# Antibody variants against a Thermoprotei thiamine-binding domain protein

An arginine near the end of a helix is the most distinctive residue of this site on the target, a thiamine-binding protein domain-containing protein from Thermoprotei. It lies between two other arginines, and all three heavy-chain binding loops of the starting antibody Fv reach it.

Target sequence: MALLVQLRVIPIGVGTSLSGYVARVVDVLRRRGVKYVLGPMSTSLEVRDFGELAELLREVVDVLKGKGVQRIAIDVSIDTRFDKESTLERKVASVKEKLKQGGKS

Starting design: VH: QVQLVQSGAEVKKPGASVKVSCKASGYTFTDSHIHWVRQAPGQGLEWVGWISGRYDKQFYAQKFRGRVTMTRDTSISTAYMELSRLRSDDTAVYYCARRYFDDDTATSYLDPWGRGTLVTVSS VL: QAVLTQPPSVSGAPGQRVTISCTGSSSNIGAGIGVHWYQQLPGTAPKLLIYENDERPSGVPDRFSGSKSGTSASLAITGLQAEDEADYYCQSEGLFGVDLVFGGGTQLTVL

Folding the sequences together gives this model.
């Protein structure tokens, strides 16, 4: 069972230049071998299960904290299904629509 | 000095399996991935897949799924590639290479490469 | 599978400049994904030559340079020397960052 995830990581109190922090998040994704697509407002991911997602989020927080970030907001939208395997390839076209739906609690 | 030392040449019959090892030294094995890339005689480079040194994760090129298995033993800094149901067109030099993650450029590339392991499959 | 397109061979005289092209698609080079170059001397393993389009690792002479534009990348070698005679491979990644894509390779002959 794979999870398709929309991830938005917002460092708070760091000014207007965010590209360096985005690069550190991408480093985590690459080192962990996570399929991803970097979008204009969020990053789409494919993870194996909720355990991998939790470890990924923990590492992202640790990396940004190590760069001096004192406050982080994280938005996560998760799509999982039990009738067939989800892949990032099939979902890329619908990612923005799913982010709008998943952004509500 | 970063080194990847591969196991010796192998001669196999069609239908057999081969397991090639790649022992790493000079860096923290768990910080990188090991990629496997093969080169048939007179041909170009063909990517087979990778295994993470730290995370329990592998990824295989579509062509090899179902026939290749990559494992590692972190206690001896060694990666393995096993290819089953060998055919004559699997004859190639099999390289391992470290995927180095460069923090400065937020990128990664293969450096260094092992010297290669010749696997010959003949009937 | 996706392949980056390189000319099969190029040649040049000592001291001259040669270029090797590497053409991809919107799903790799055209998506802004970096290009790396490897040199393979006869009978040896490939060796990193250029990374992330235009960066040189320590020990690579500055007569080797790289560039990228649109869906293509280029390796330039100036002051061509006999020891540059080798096969050259470009490499990028697939759109989702988990698979590698190699060029077919270019055989450089020094006349």
């Amino acid at each position: 069972m794979a999870l398709l995830v929309q991830l938005r990581v917002i460092p708070i109190g760091v000014g207007t230049s965010l590209s360096g922090y985005v690069a550190r998040v991408v480093d985590v994704l690459r080192r962990r071998g996570v399929k991803y697509v970097l979008g204009p407002m969020s990053t789409s991911l494919e993870v194996r299960d909720f355990g991998e997602l939790a470890e990924l989020l923990r590492e992202v927080v640790d990396v940004l904290k190590g760069k001096g970030v004192q406050r982080i907001a994280i938005d996560v939208s998760i799509d999982t299904r039990f009738d067939k395997e989800s892949t990032l390839e099939r979902k890329v076209a619908s990612v923005k629509e799913k982010l709008k739906q998943g952004g509500k609690s | 000095q970063v080194q990847l030392v591969q196991s010796g040449a192998e001669v196999k019959k069609p239908g057999a399996s081969v397991k090639v090892s790649c022992k790493a030294s000079g860096y923290t094995f768990t910080d990188s991935h090991i990629h496997w890339v093969r080169q048939a005689p007179g041909q170009g480079l063909e990517w087979v897949g990778w295994i993470s040194g730290r995370y329990d994760k592998q990824f295989y090129a579509q062509k090899f799924r179902g026939r290749v298995t990559m494992t590692r033993d972190t206690s001896i800094s060694t990666a393995y590639m096993e290819l089953s149901r060998l055919r004559s067109d699997d004859t190639a030099v099999y390289y391992c290479a470290r995927r180095y993650f460069d923090d400065d450029t937020a990128t990664s590339y293969l450096d260094p490469w092992g010297r290669g392991t010749l696997v010959t499959v003949s009937s | 599978q996706a392949v980056l397109t390189q000319p099969p061979s190029v040649s040049g005289a000592p001291g001259q400049r040669v270029t090797i092209s590497c053409t991809g698609s919107s799903s790799n080079i055209g998506a802004g994904i970096g290009v790396h170059w490897y040199q393979q001397l006869p009978g040896t393993a490939p060796k990193l030559l250029i990374y992330e389009n235009d960066e040189r690792p320590s020990g690579v002479p500055d007569r080797f340079s790289g560039s990228k534009s649109g869906t293509s990348a280029s390796l330039a070698i100036t002051g061509l020397q006999a020891e540059d005679e080798a096969d050259y491979y470009c490499q990028s990644e697939g759109l989702f960052g988990v698979d590698l894509v190699f060029g077919g390779g270019t055989q450089l002959t020094v006349l």

The structures and binding effects described here may be plausible, but all are computed rather than measured. Numbering is sequential along each chain and follows no antibody scheme. Antibody residues are marked heavy or light, and all others belong to the target.

The central arginine is Arg31, flanked by Arg30 and Arg32, with Arg24 and Asp27 earlier in the helix. The target then turns through Gly33, Val34 and Lys35 into a strand carrying Tyr36 and Val37. The heavy chain covers the helix and turn, while light CDR-L3 lies along the strand.

Variant 1. Heavy K57W puts tryptophan in place of a CDR-H2 lysine that hydrogen-bonds to the backbone of Gly33 and forms a salt bridge with Glu52. The mutation is predicted to diminish binding greatly, and the starting design stays. The complex cannot be modelled reliably, so the new contacts are unknown. Tryptophan has no charge to offer Glu52, and its rigid ring may fit poorly where a slender lysine reaches the turn.

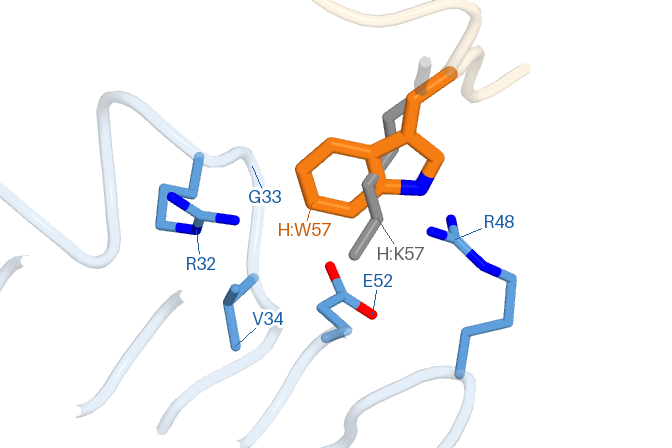
Heavy K57W is laid onto the earlier pose near Gly33, Arg48 and Glu52, with the old side chain gray, the new one orange and target residues blue. The close-ups each come from a single predicted structure, whose polar contacts are dashed; some don't hold up in repeat predictions, and the text doesn't count them.

Variant 2. In CDR-H1, heavy D31Y replaces an aspartate whose backbone hydrogen-bonds to the target's Arg31. Predicted binding is about the same, and the mutation is not kept. Tyrosine makes the same bond, which probably explains the tolerance: a main-chain contact can survive a large change in side chain.

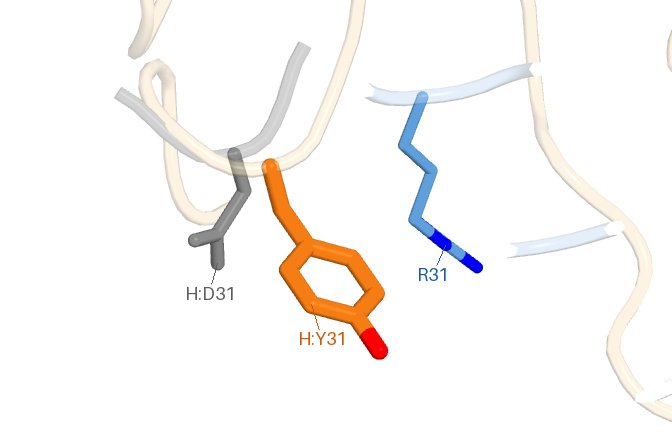
Heavy D31Y is shown beside the target's Arg31.

Variant 3. Light F96Y adds a hydroxyl to a CDR-L3 phenylalanine that rests against Lys35, Val37, Leu88 and Glu89 and shares a backbone hydrogen bond with Tyr36. This leaves predicted binding essentially unchanged, so phenylalanine stays. Tyrosine retains all these contacts, suggesting that the ring does the packing and the hydroxyl adds little.

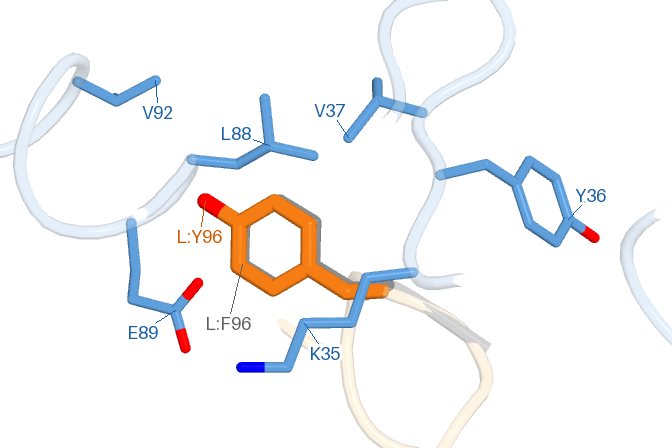
Light F96Y is shown among Lys35, Tyr36, Val37, Leu88 and Glu89.

Variant 4. Heavy D56T removes a negative charge from a CDR-H2 position with no consistent target contact. No real effect on binding is predicted, and the aspartate is retained. Threonine only grazes Arg48, so the side chain here appears too peripheral to matter much.

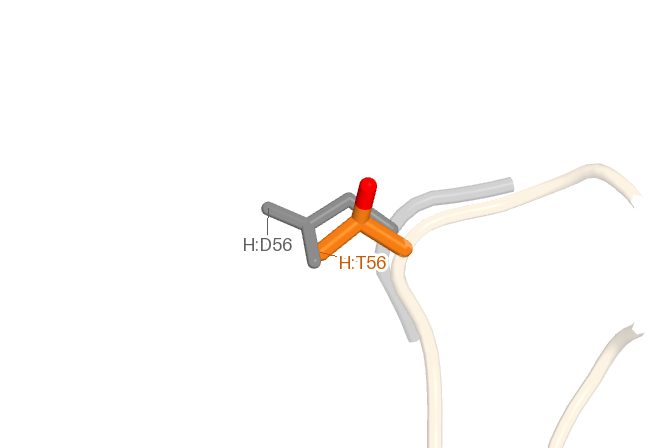
Heavy D56T is shown with no target residue close enough to draw.

Variant 5. Light F96H places a smaller, polar ring where phenylalanine meets the Lys35 to Val37 stretch, Leu88 and Glu89. Predicted binding is level with the starting design, which remains the best design so far. Histidine preserves the packing and the backbone bond to Tyr36, and adds a hydrogen bond to Glu89. Elsewhere, heavy His33 settles against Arg31 and heavy Ala106 against Ala23. The added contacts bring no evident benefit, perhaps because taking a polar ring out of water costs as much as they return.

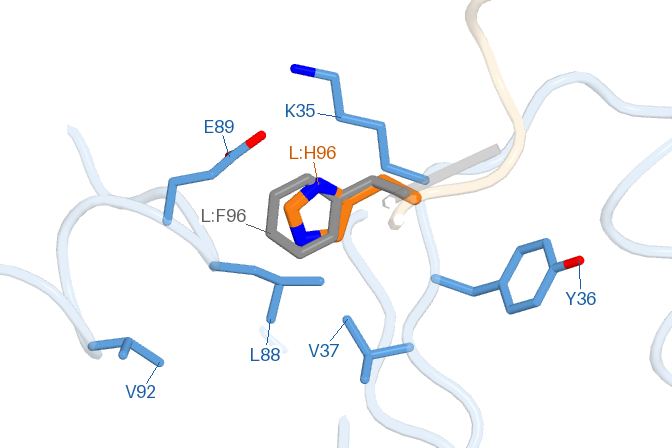
Light F96H appears with Lys35, Tyr36, Val37, Leu88 and Glu89.

Variant 6. Light I33N exchanges a CDR-L1 isoleucine, which has no lasting contact with the target, for asparagine. It is predicted to boost binding, and the variant becomes the best design so far. Asparagine just brushes Arg30, while heavy His33 gains packing against Arg31 and heavy Ala106 against Ala23. A small polar amide may be a better neighbor for a charged arginine than isoleucine is. The same heavy-chain contacts appear without benefit in variant 5, so they do not explain the gain by themselves.

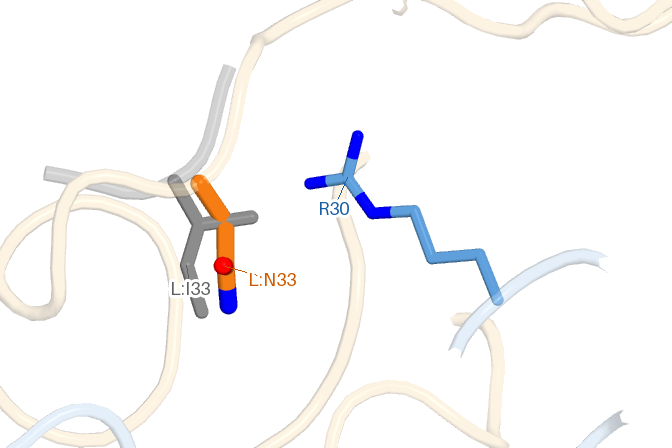
Light I33N is shown near Arg30, with the old binder laid onto the new pose.

Variant 7. Heavy Y55D substitutes a short acid for the CDR-H2 tyrosine that lies against Arg31 and Arg32 and hydrogen-bonds to Glu59. Binding is predicted to stay about where it is, and tyrosine is kept. Aspartate makes no persistent contact, and heavy Arg54 comes close to the similarly charged Arg32. The contacts do not explain why this costs so little, but the tyrosine seems to contribute less than its position suggests.

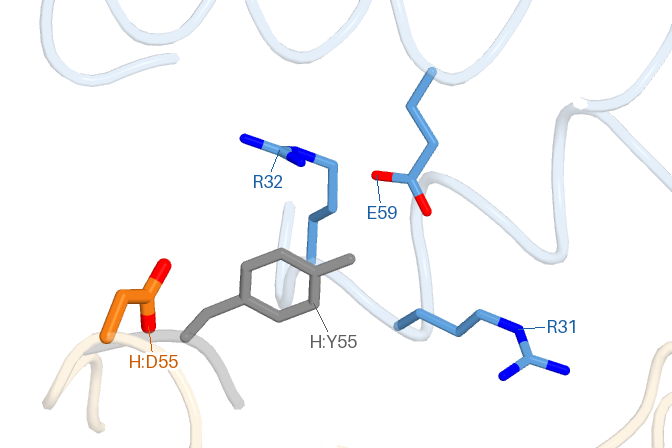
Heavy Y55D is shown with Arg31, Arg32 and Glu59.

Variant 8. Heavy Y55E puts a longer acid in place of the same tyrosine, beside Arg31, Arg32 and Glu59. The predicted effect on binding is negligible, and the mutation is not carried forward. Glutamate forms a salt bridge with Arg48, while heavy Arg54 pairs with Glu59 but also approaches Arg32. Heavy His33 loses its packing against Arg31. The new charge pairs may simply balance the repulsion and lost packing.

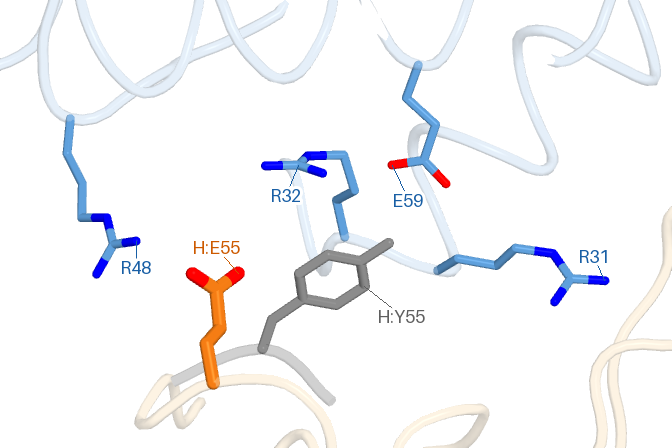
Heavy Y55E is shown with Arg31, Arg32, Arg48 and Glu59.

Variant 9. In CDR-H3, heavy D104E lengthens an aspartate whose backbone hydrogen-bonds to Arg24 in the best design so far. Predicted binding hardly moves, so aspartate stays. Glutamate makes only glancing contact with Arg24, but the backbone of heavy Asp31 bonds to Arg31, and heavy Asp103 is no longer close to the like charge of Asp27. These small losses and gains plausibly cancel.

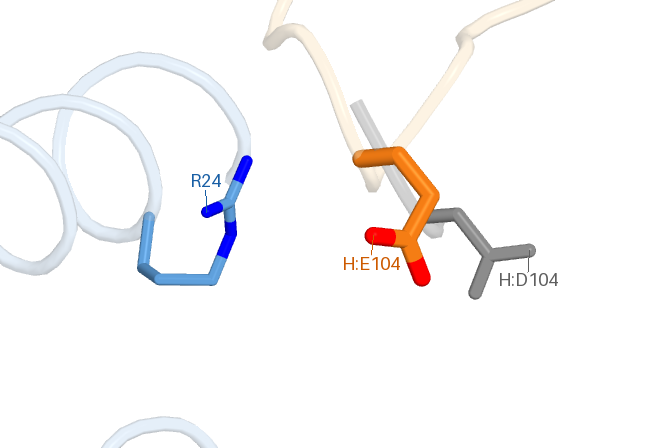
Heavy D104E appears beside Arg24.

Variant 10. Light E93D shortens the CDR-L3 glutamate that forms a salt bridge with Arg30. A boost in binding is predicted, and the mutation joins light I33N in the best design so far. Aspartate scarcely reaches Arg30 in this model, and heavy Arg99 no longer sits close to that arginine. Relief of this repulsion could help, but the explanation is tentative, since the salt bridge disappears too and arginine side chains shift readily.

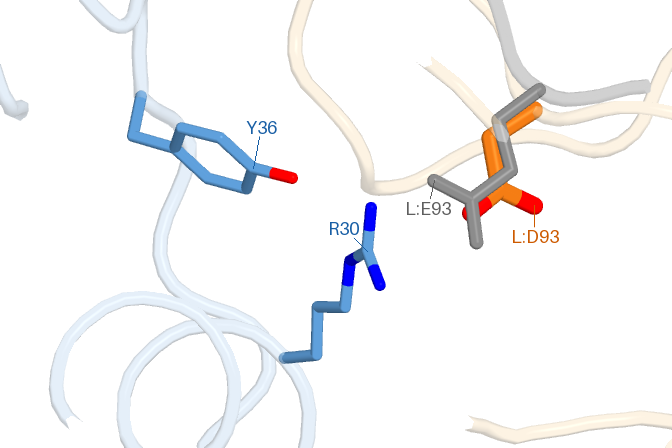
Light E93D is shown with Arg30 and Tyr36.

Variant 11. Light V98P introduces proline at a CDR-L3 position where valine leans on Lys35. The change is predicted to diminish binding and is dropped. Proline still touches Lys35, while heavy Arg99 is again near Arg30 and light Asp93 forms a salt bridge with that target residue. Since the local packing survives, the cost may come from proline restricting the backbone of a loop that must also pair with Tyr36.

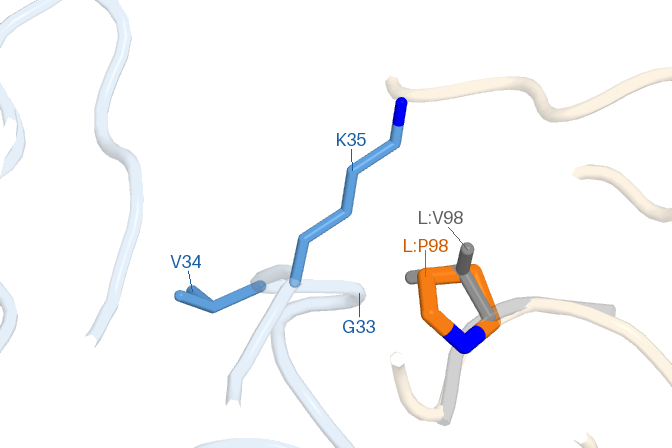
Light V98P is shown along Gly33, Val34 and Lys35.

Variant 12. Heavy D103R reverses a charge in CDR-H3, where aspartate forms a salt bridge with Arg31, lies near the acidic Asp27 and bonds through its backbone to Arg24. Binding is predicted to be much the same, and the best design so far stands. Arginine lies against Asp27 and Arg31, bringing its charge close to that of Arg31. Heavy Asp104 trades its backbone bond to Arg24 for a salt bridge, heavy Ala106 meets Val26, and the backbone of heavy Asp31 bonds to Arg31. With both charges present on this face of the helix, either residue probably meets a mixture of attraction and repulsion.

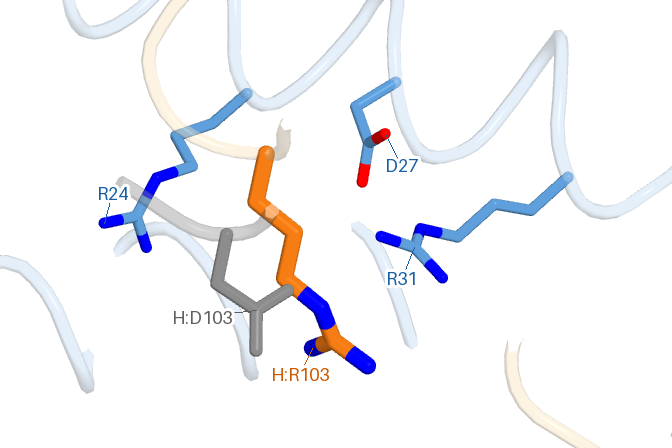
Heavy D103R is shown with Arg24, Asp27 and Arg31.

Variant 13. Heavy R54K/D103R/T105Q is combined with light D99E. Beforehand, heavy Asp103 engages Arg24 and Arg31 close to Asp27, heavy Thr105 skims Arg24, and neither heavy Arg54 in CDR-H2 nor light Asp99 in CDR-L3 has a regular target contact. Together the mutations are predicted to boost binding, and all four are carried forward. Heavy Arg103 rests against Arg31 despite their like charges and keeps the backbone bond to Arg24. Heavy Gln105 still only skims Arg24, and heavy Lys54 and light Glu99 find no steady partner. The backbone of heavy Asp56 now bonds to Arg48, and light Asp93 pairs with Arg30, while hydrogen bonds from heavy Tyr55 to Glu59 and from the heavy Phe101 backbone to Arg31 are lost. Heavy Arg99 is back near Arg30, so that proximity does not rule out a gain. Heavy D103R alone is neutral and the others are not tried singly, so no one mutation can take the credit.

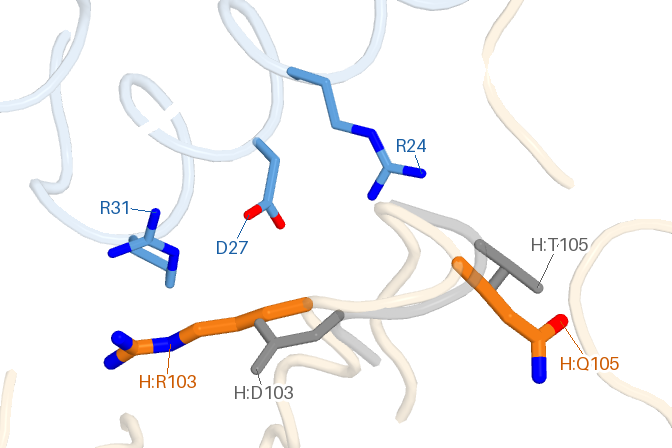
Heavy D103R/T105Q is shown with Arg24, Asp27 and Arg31.

Variant 14. Heavy Y55W enlarges the CDR-H2 ring that lies against Arg31 and Arg32. Predicted binding matches that of the best design so far, which keeps its tyrosine. Tryptophan stays against Arg32 and hydrogen-bonds to the backbone of Arg31, apparently an even exchange at a permissive position.

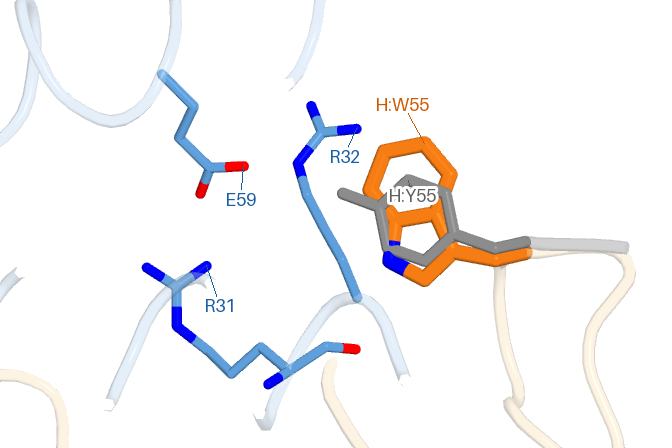
Heavy Y55W appears with Arg31, Arg32 and Glu59.

Variant 15. Heavy W50Q/F101E/D104W comes with light G97V. In the best design so far, heavy Trp50 covers Gly33, heavy Phe101 lies across Arg30 and Arg31, the backbone of heavy Asp104 bonds to Arg24, and light Gly97 lightly touches Tyr36. This set is predicted to diminish binding severely and is discarded. No dependable model of the complex emerges. Losing two aromatic surfaces is a plausible cause, but so are added bulk near Arg24 and the loss of a flexible glycine in CDR-L3, and the variant cannot separate them.

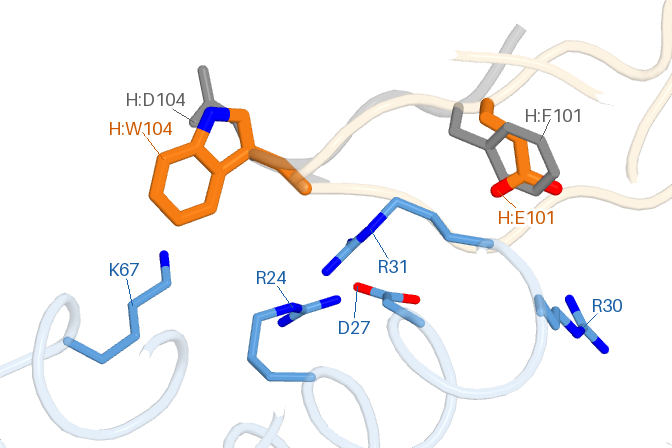
Heavy F101E/D104W is shown with Arg24, Asp27, Arg30, Arg31 and Lys67.

Variant 16. Heavy Y55Q swaps the ring resting on Arg31 and Arg32 for a flexible amide. The prediction shows no appreciable change in binding, and tyrosine remains. Glutamine keeps contact with Arg32, heavy Lys57 gains packing against Gly33, and heavy His33 loses its packing against Arg31. Taken with aspartate, glutamate and tryptophan, this suggests that the interface depends little on this side chain.

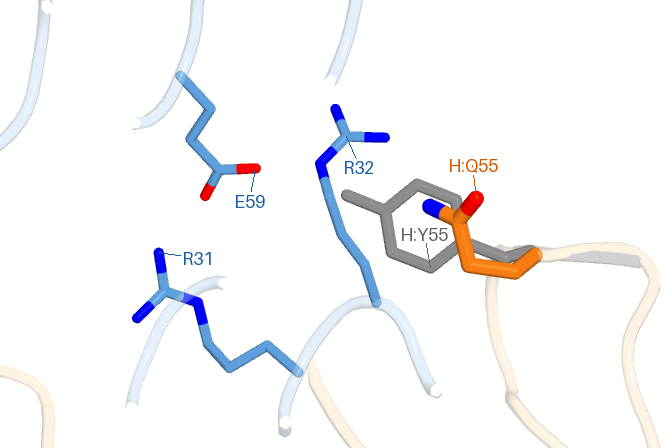
Heavy Y55Q is shown near Arg31, Arg32 and Glu59.

Variant 17. Heavy Q105S shortens the CDR-H3 glutamine that makes marginal contact with Arg24. It is predicted to neither boost nor diminish binding, and is not adopted. Serine touches Arg24 just as faintly, which suggests that the gain in variant 13 does not require glutamine in particular.

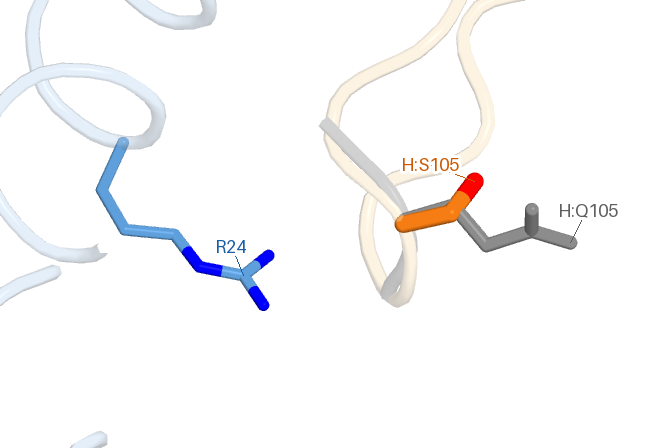
Heavy Q105S is shown beside Arg24.

The best design overall is variant 13, which carries heavy R54K/D103R/T105Q and light I33N/E93D/D99E. These mutations together are predicted to boost binding greatly over the start, and the interface is modelled with confidence.

Final design: VH: QVQLVQSGAEVKKPGASVKVSCKASGYTFTDSHIHWVRQAPGQGLEWVGWISGKYDKQFYAQKFRGRVTMTRDTSISTAYMELSRLRSDDTAVYYCARRYFDRDQATSYLDPWGRGTLVTVSS VL: QAVLTQPPSVSGAPGQRVTISCTGSSSNIGAGNGVHWYQQLPGTAPKLLIYENDERPSGVPDRFSGSKSGTSASLAITGLQAEDEADYYCQSDGLFGVELVFGGGTQLTVL

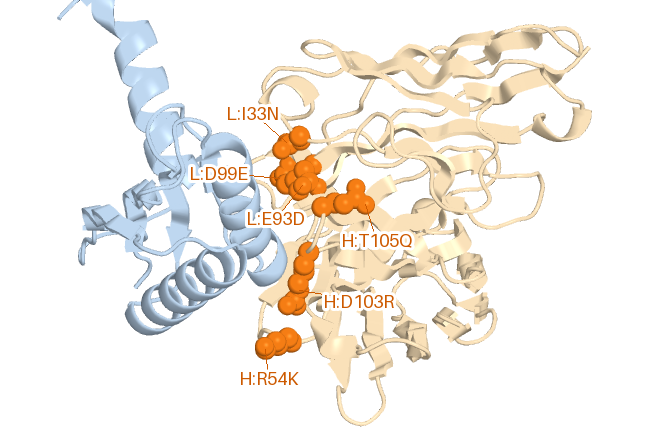
The whole final complex is shown with the target pale blue, the binder pale orange and the side chains that differ from the start as orange spheres.

The predictions favor a binder that lays aromatic side chains over the end of the arginine-rich helix and the turn after it: heavy Phe101 on Arg30 and Arg31, heavy His33 on Arg31, heavy Trp50 on Gly33 and heavy Phe59 on Lys35. None is varied alone, so their individual importance is inferred from contacts. The clearest single-position evidence supports heavy Lys57, whose long, positive side chain reaches both Gly33 and Glu52.

Along the strand, the predictions accept phenylalanine, tyrosine or histidine at light 96, each with its backbone paired to Tyr36, and prefer valine to proline at light 98. Near Arg30 they favor short polar or acidic side chains, with asparagine at light 33 and aspartate at light 93. Heavy 31, 55, 56, 103, 104 and 105 tolerate the single mutations tried, and an extra hydrogen bond or salt bridge is no assurance of a gain. The changes to avoid, by these predictions, are tryptophan at heavy 57, proline at light 98, and removing the rings at heavy 50 and 101 while adding bulk at heavy 104 and light 97.